Student: What are we starting from?

Tutor: A 116-residue nanobody against a DUF1579 domain-containing protein from Agarivorans. Both chains are numbered sequentially, without an antibody scheme.

Student: Here is the target: MKLSILLLPFLLTSGLLHAQDAINLDSLIGLWGSSEDQGQSIWGYDQYNADGTINSWGTFPDSIADFRIDGRYEISGELGTTICLTISRTSHPEILPVGTQWCDQIISISEDEFVYQDPDGEQHVLYRQKVGEAYY

And the starting binder: EVQLQASGGGLVQAGGSLRLSCAASRSISSFISLGWYRQAPGKQRELVASIANNGIIYYPDSVKGRFAISRDNAENTVYLQMNSLKPEDTAVYYCNTMRTPYTEFWGQGTQVTVSS

The predicted pose of the binder on its target:
Amino acid sequence: MKLSILLLPFLLTSGLLHAQDAINLDSLIGLWGSSEDQGQSIWGYDQYNADGTINSWGTFPDSIADFRIDGRYEISGELGTTICLTISRTSHPEILPVGTQWCDQIISISEDEFVYQDPDGEQHVLYRQKVGEAYY
Amino acid sequence: EVQLQASGGGLVQAGGSLRLSCAASRSISSFISLGWYRQAPGKQRELVASIANNGIIYYPDSVKGRFAISRDNAENTVYLQMNSLKPEDTAVYYCNTMRTPYTEFWGQGTQVTVSS
């Protein structure tokens, strides 16, 4: 008795159609804001530049100290979803020295939101800002 | 998201030592900066020790040579060894961690009182 297995239809429908493609990294370029109220008030800004640099500024959330940080970002990983940032200049070398690096996973980038996941699996959202809305 | 519990404070005579501990509710291996701050009554909170994930350690002159910060990633704990304590070290001590420049967490304070 030959077993006509219907397993092939299951395999064709489940695995390959749900794979995620690489993130559109051109959408990363621009000004992004950190917010605790879904973008209504912004306490920190990130400017991602096409030359691979980043400029960040704002106020630390639980202190009233202003910060300014410059760095470089690099995209890597099999799907191009790992983003790593390295500090090149800092207003607070005592806590964030030059050469400090961290990496996150890009989940999505849209016209409005940049969602990333930290190494502990927590997701974070940045909100796109209009160019020229805030100055470095 | 991350809870930090500082402990190890107390009353000690001048010249004595204390070791503060800051236990984190999750892994600290991904944090880019770990620090200890203090605040005396009527004063602003001030940094007294920090360790960055690239290994750079900072102390202000007021505690340099007397205080030592360390971390134990396996225990998710940050320490502050305080030696040669002075009455002016009397304060509430707070631990702080940063995952990124934008994501920081503070612990509850622990009182350190140094009697003359």

How does it sit?

Tutor: CDR1 and CDR2 grip the target's stretch from Glu94 to Trp102. CDR3 lies against the target's Trp43, Phe67 and Trp102, while binder Arg26 and Arg99 meet target carboxylates. All structures and binding effects here come from computation, with nothing measured. The best design so far is our reference.

Student: In which direction does G55D push binding?

Tutor: Nowhere much, by prediction, so the reference stays. Neither glycine nor aspartate at this CDR2 position makes steady contact, though neighbouring Asn54 loses its hydrogen bond to the backbone of target Val98.

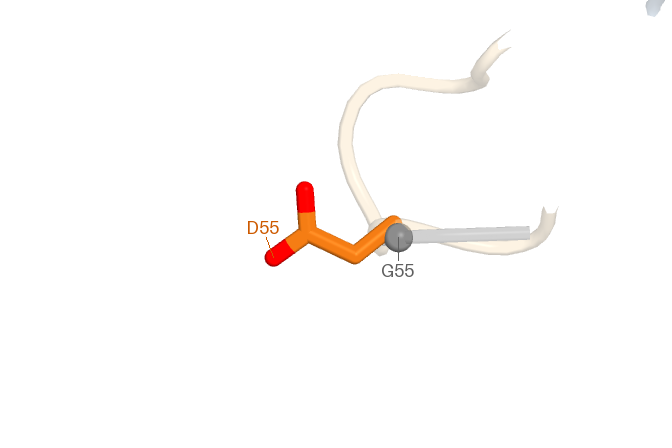
G55D, with no target residue near enough to draw; close-ups show old side chains gray, new ones orange and target residues blue. Only one of the repeated predictions is pictured each time, with dashes for its possible hydrogen bonds; the text counts only contacts that most of the models share.

Student: Would Y102E leave the nanobody binding any differently?

Tutor: Yes, more strongly in the model, and it becomes the reference. The CDR3 tyrosine hydrogen-bonds to target Asp46 and the Tyr45 backbone. Glutamate trades those for a bond to Ser34 and still packs against Trp43 and Phe67. It also brings like charge near Asp46, so the contacts don't readily explain the gain.

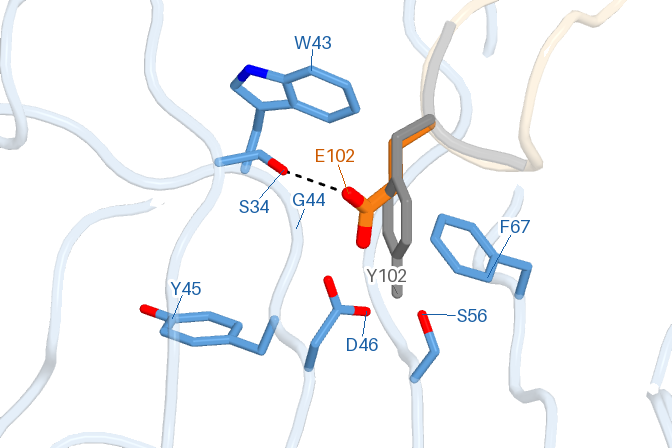
Y102E with target Ser34, Trp43, Asp46 and Phe67.

Student: Is the S27N, I56V, Y58L variant going to bind worse?

Tutor: Yes, far worse, the prediction says. In the reference, Ser27 grazes target Asp120, while CDR2's Ile56 and Tyr58 rest on target Pro97 and Glu94. The variant has no reliable placement, so its contacts can't identify a culprit.

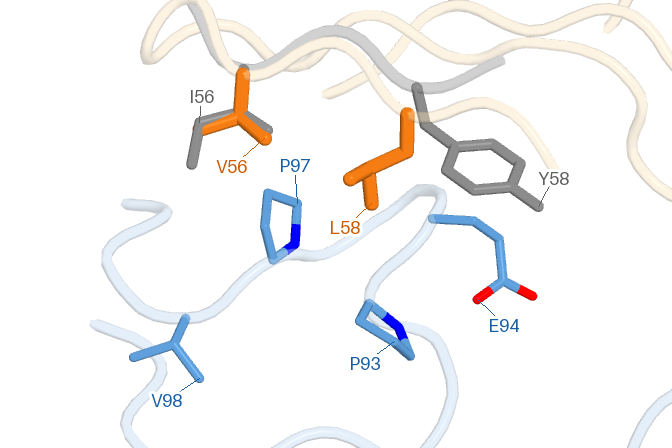
Y58L and I56V with target Glu94 and Pro97.

Student: Verdict on S50M, A52S and P101I?

Tutor: Predicted to be very detrimental. Met50 replaces a hydrogen bond to target Glu94's backbone with packing, Ser52 loosens alanine's contact with target Pro97, and Ile101 lacks proline's contact with target Leu96. Losing the close CDR2 fit may matter, but no change is isolated.

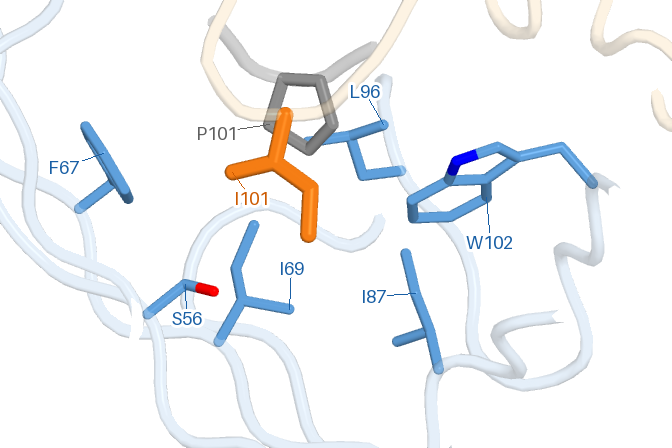
P101I with target Phe67, Ile69, Leu96 and Trp102.

Student: Would swapping the reference for the R26I variant improve our hit?

Tutor: No, it's a predicted setback. Arginine in CDR1 forms salt bridges with target Asp120 and Glu122. Isoleucine still touches Asp120 but has no charge to offer this acidic patch, which probably explains the loss.

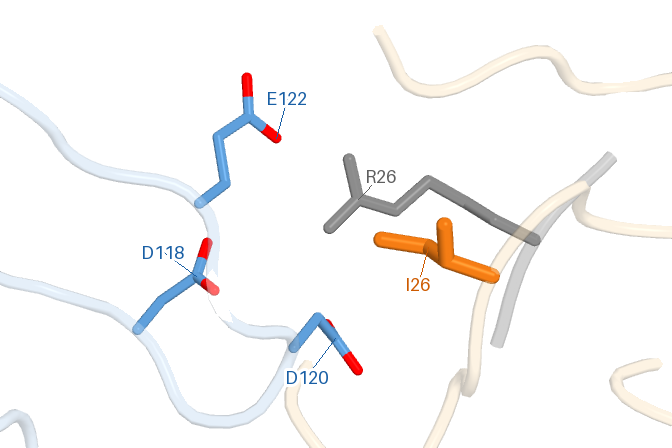
R26I with target Asp118, Asp120 and Glu122.

Student: Rate S33V, Y58F and R99K: helps, hurts, or neutral?

Tutor: The set hurts badly in the model. Val33 packs on target Ile95 and Leu96 but cannot make serine's hydrogen bond to the Ile95 backbone. Lys99 keeps arginine's salt bridge to target Asp118 and loses the one to Asp104. Phe58 still rests on target Glu94. Either lost polar contact could contribute.

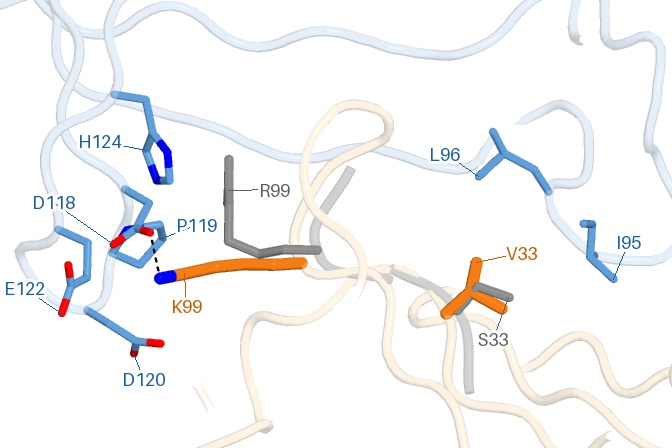
R99K and S33V with target Ile95, Leu96, Asp118 and Asp120.

Student: Which way do S33N, T100N and P101I push binding?

Tutor: Upward, by prediction, giving a new reference. Asn33 keeps the backbone bond to target Ile95 and adds packing there. Asn100, like threonine, lies on target Trp102, and Ile101 holds Phe67 and Trp102 while leaving Ile69 and Leu96. Elsewhere, binder Glu102 gains a bond to target Tyr116, and binder Glu104 one to the Asp62 backbone. The credit belongs to the set.

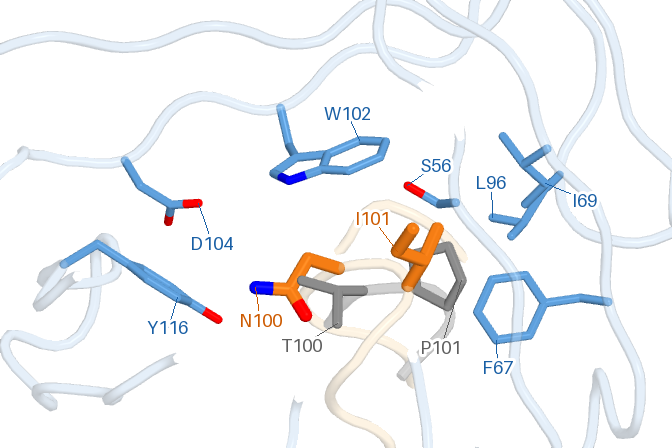
P101I and T100N with target Phe67, Ile69, Leu96 and Trp102.

Student: Would R26K, I32L and Y58I make any difference?

Tutor: Yes, much weaker binding is expected, and the model cannot settle on a pose. The reference has Arg26 paired with target Glu122, Ile32 against target Leu96, Thr100 and Trp102, and Tyr58 on target Glu94. Keeping charge or hydrophobicity is apparently not enough, though the responsible change is unclear.

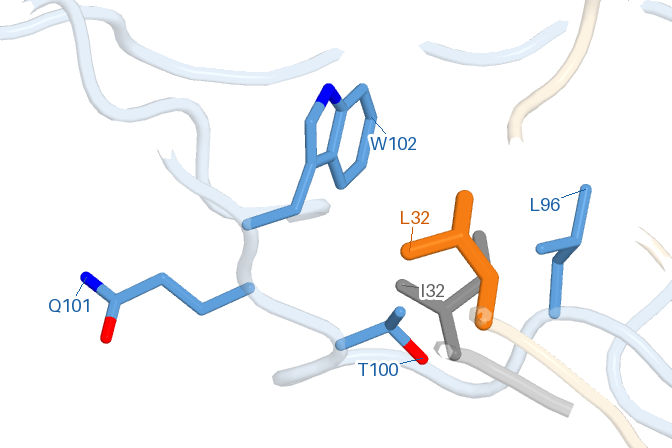
I32L with target Leu96, Thr100 and Trp102.

Student: Is N100Y going to bind worse?

Tutor: Yes, worse, as computed. Asparagine touches only target Trp102, whereas tyrosine also reaches Tyr116 and His124 and hydrogen-bonds to target Asp104. However, binder Met98 and Glu104 lose contacts with the target's Pro61 to Ile64 loop. Perhaps the ring shifts CDR3, costing more than it adds.

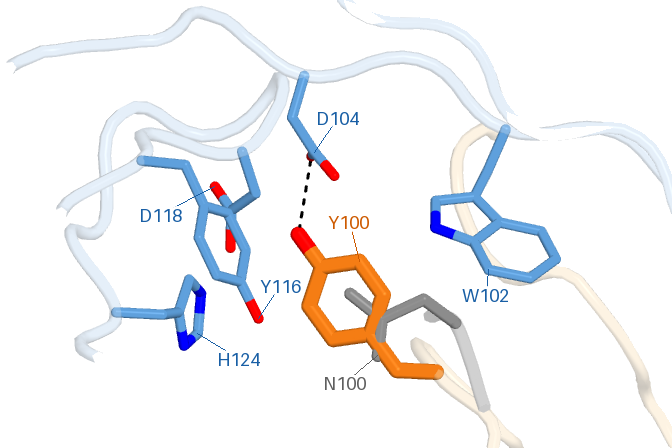
N100Y with target Trp102, Asp104, Tyr116 and His124.

Student: Verdict on I32H?

Tutor: Strongly detrimental in the prediction, with no dependable pose. Isoleucine in CDR1 nestles against target Leu96, Thr100 and Trp102. A flat, polar imidazole plausibly fits that largely hydrophobic spot poorly.

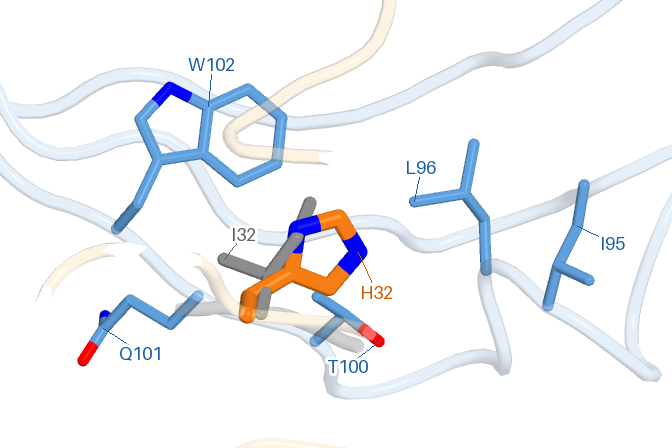
I32H with target Leu96, Thr100 and Trp102.

Student: Would switching to N53Q, I56Y and Y58D improve our hit?

Tutor: No, the model shows a setback. Gln53 keeps asparagine's bond to the backbone of target Gln101. Tyr56 gives up isoleucine's packing on target Pro97, and Asp58 puts an acid where tyrosine lay against target Glu94. Either of those two might be costly.

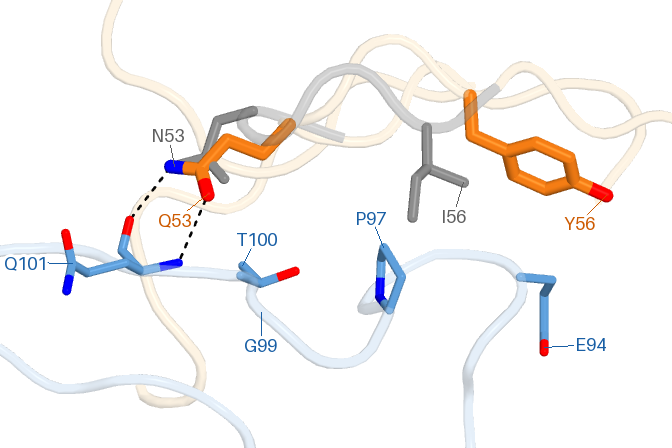
N53Q and I56Y with target Glu94, Pro97 and Gln101.

Student: How do R26N, N53L and N96Q rate?

Tutor: They are predicted to hurt a great deal. Asn26 loses the salt bridge to target Glu122, and Leu53's side chain cannot hydrogen-bond to target Gln101's backbone. Gln96 drops only a glancing contact with target Ser63. The lost charge echoes R26I, though it may not act alone.

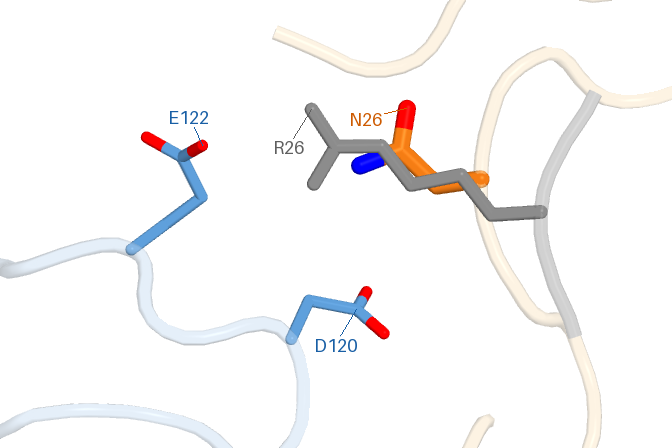
R26N with target Asp120 and Glu122.

Student: Where do I32L, S50G and A52Y push binding?

Tutor: Sharply downward in the model, which finds no convincing pose. Leucine reshapes the contact with target Leu96, glycine removes the hydroxyl that bonds to target Glu94's backbone, and tyrosine may crowd target Pro97, where alanine fits. Their effects can't be separated.

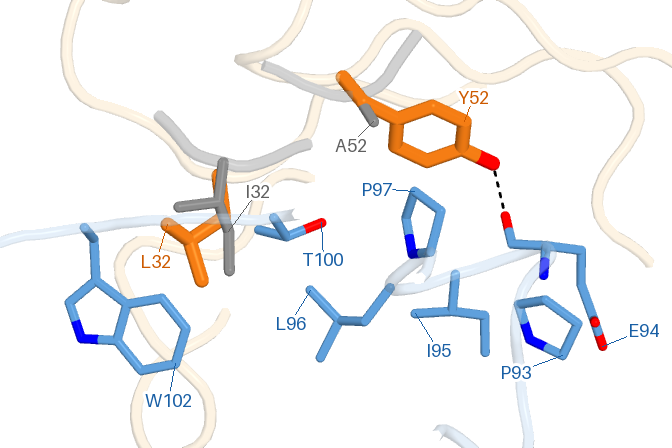
I32L and A52Y with target Glu94, Leu96, Pro97 and Trp102.

Student: Would N33W bind any differently from the reference?

Tutor: Yes, far more weakly, by prediction. Tryptophan keeps asparagine's contacts with target Ile95 and adds a backbone bond to Glu94. Yet binder Leu47 loses target Ile95, and CDR3 loses packing on target Pro61 and Ile64. The bulk may pry neighbouring contacts apart.

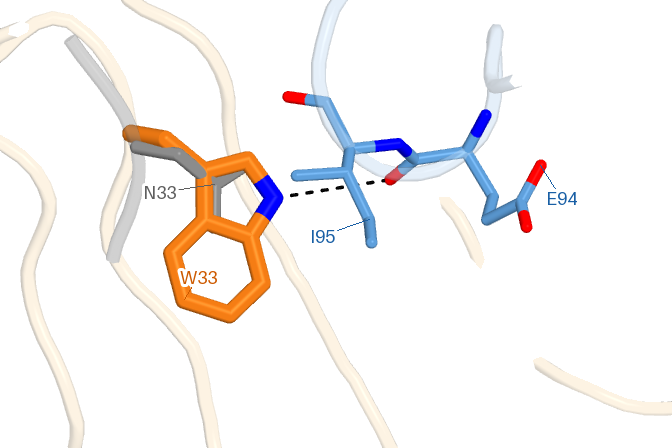
N33W with target Glu94 and Ile95.

Student: Is the N54H, E102I, E104N variant going to bind worse?

Tutor: Yes, the model has it worse. Ile102 packs broadly around target Trp43 and removes the like charge near Asp46, but loses the bond to Tyr116. His54 forfeits the bond to target Val98's backbone, and Asn104 those to target Asp62 and Ser63. The extra packing seems not to repay these losses.

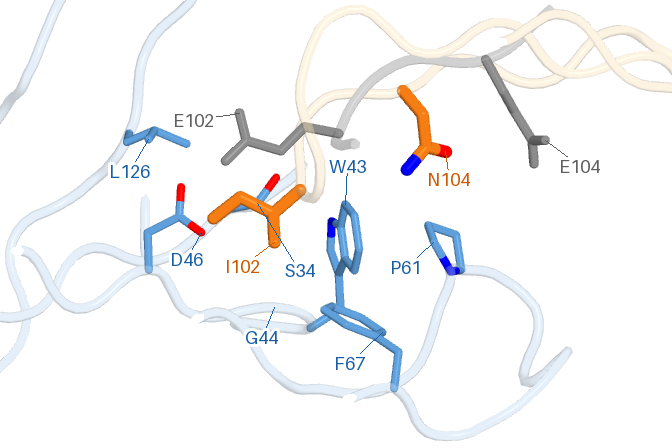
E102I and E104N with target Trp43, Asp46, Pro61 and Phe67.

Student: Verdict on Y58F?

Tutor: Neutral by prediction, so the reference stands. Both rings pack on target Glu94, suggesting the hydroxyl is dispensable. That points to S33V or R99K in the earlier design containing Y58F.

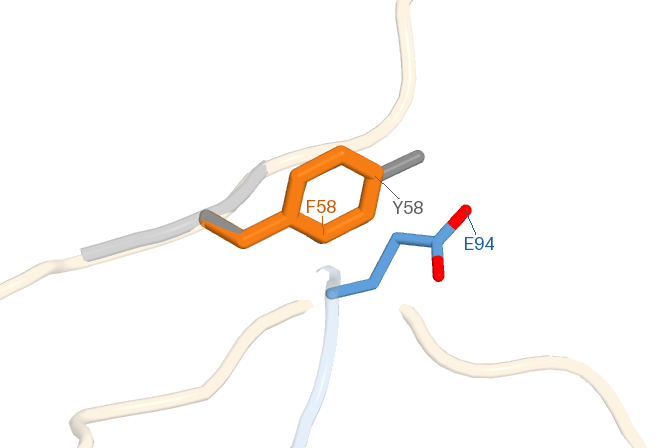
Y58F with target Glu94.

Student: Which design comes out best?

Tutor: The one carrying Y102E, S33N, T100N and P101I, predicted to bind far better than the start, with a confidently modelled interface: EVQLQASGGGLVQAGGSLRLSCAASRSISSFINLGWYRQAPGKQRELVASIANNGIIYYPDSVKGRFAISRDNAENTVYLQMNSLKPEDTAVYYCNTMRNIETEFWGQGTQVTVSS

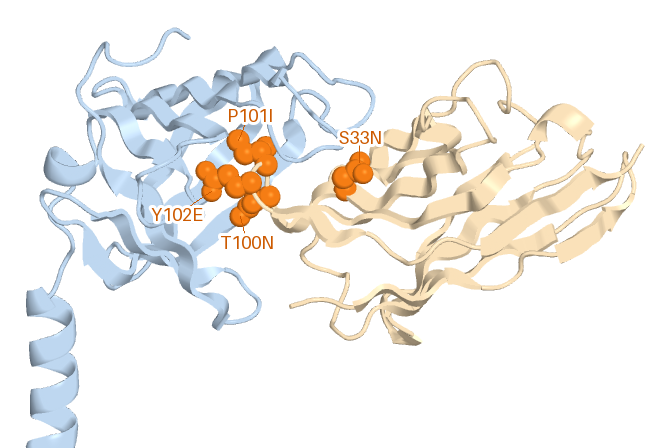
The final complex, target pale blue and binder pale orange, with side chains differing from the start as orange spheres.

Student: So what does this target want from a binder?

Tutor: The predictions favor a close fit along its Glu94 to Trp102 stretch. That means hydrophobic packing from binder Ile32, Ala52 and Ile56, an aromatic ring at 58, and compact polar side chains at 33, 50 and 53 to bond with the target backbone. Binder Arg26 and Arg99 suit the acidic patch from Asp118 to Glu122. In CDR3, the predictions favor Asn100 and Ile101 against target Trp102, glutamate over tyrosine at binder 102, and Glu104 bonding to target Asp62 and Ser63, though several of these preferences rest on combined changes.

They disfavor losing the charge at binder 26, histidine at 32, and large rings at 33 or 100, even when those rings add contacts of their own.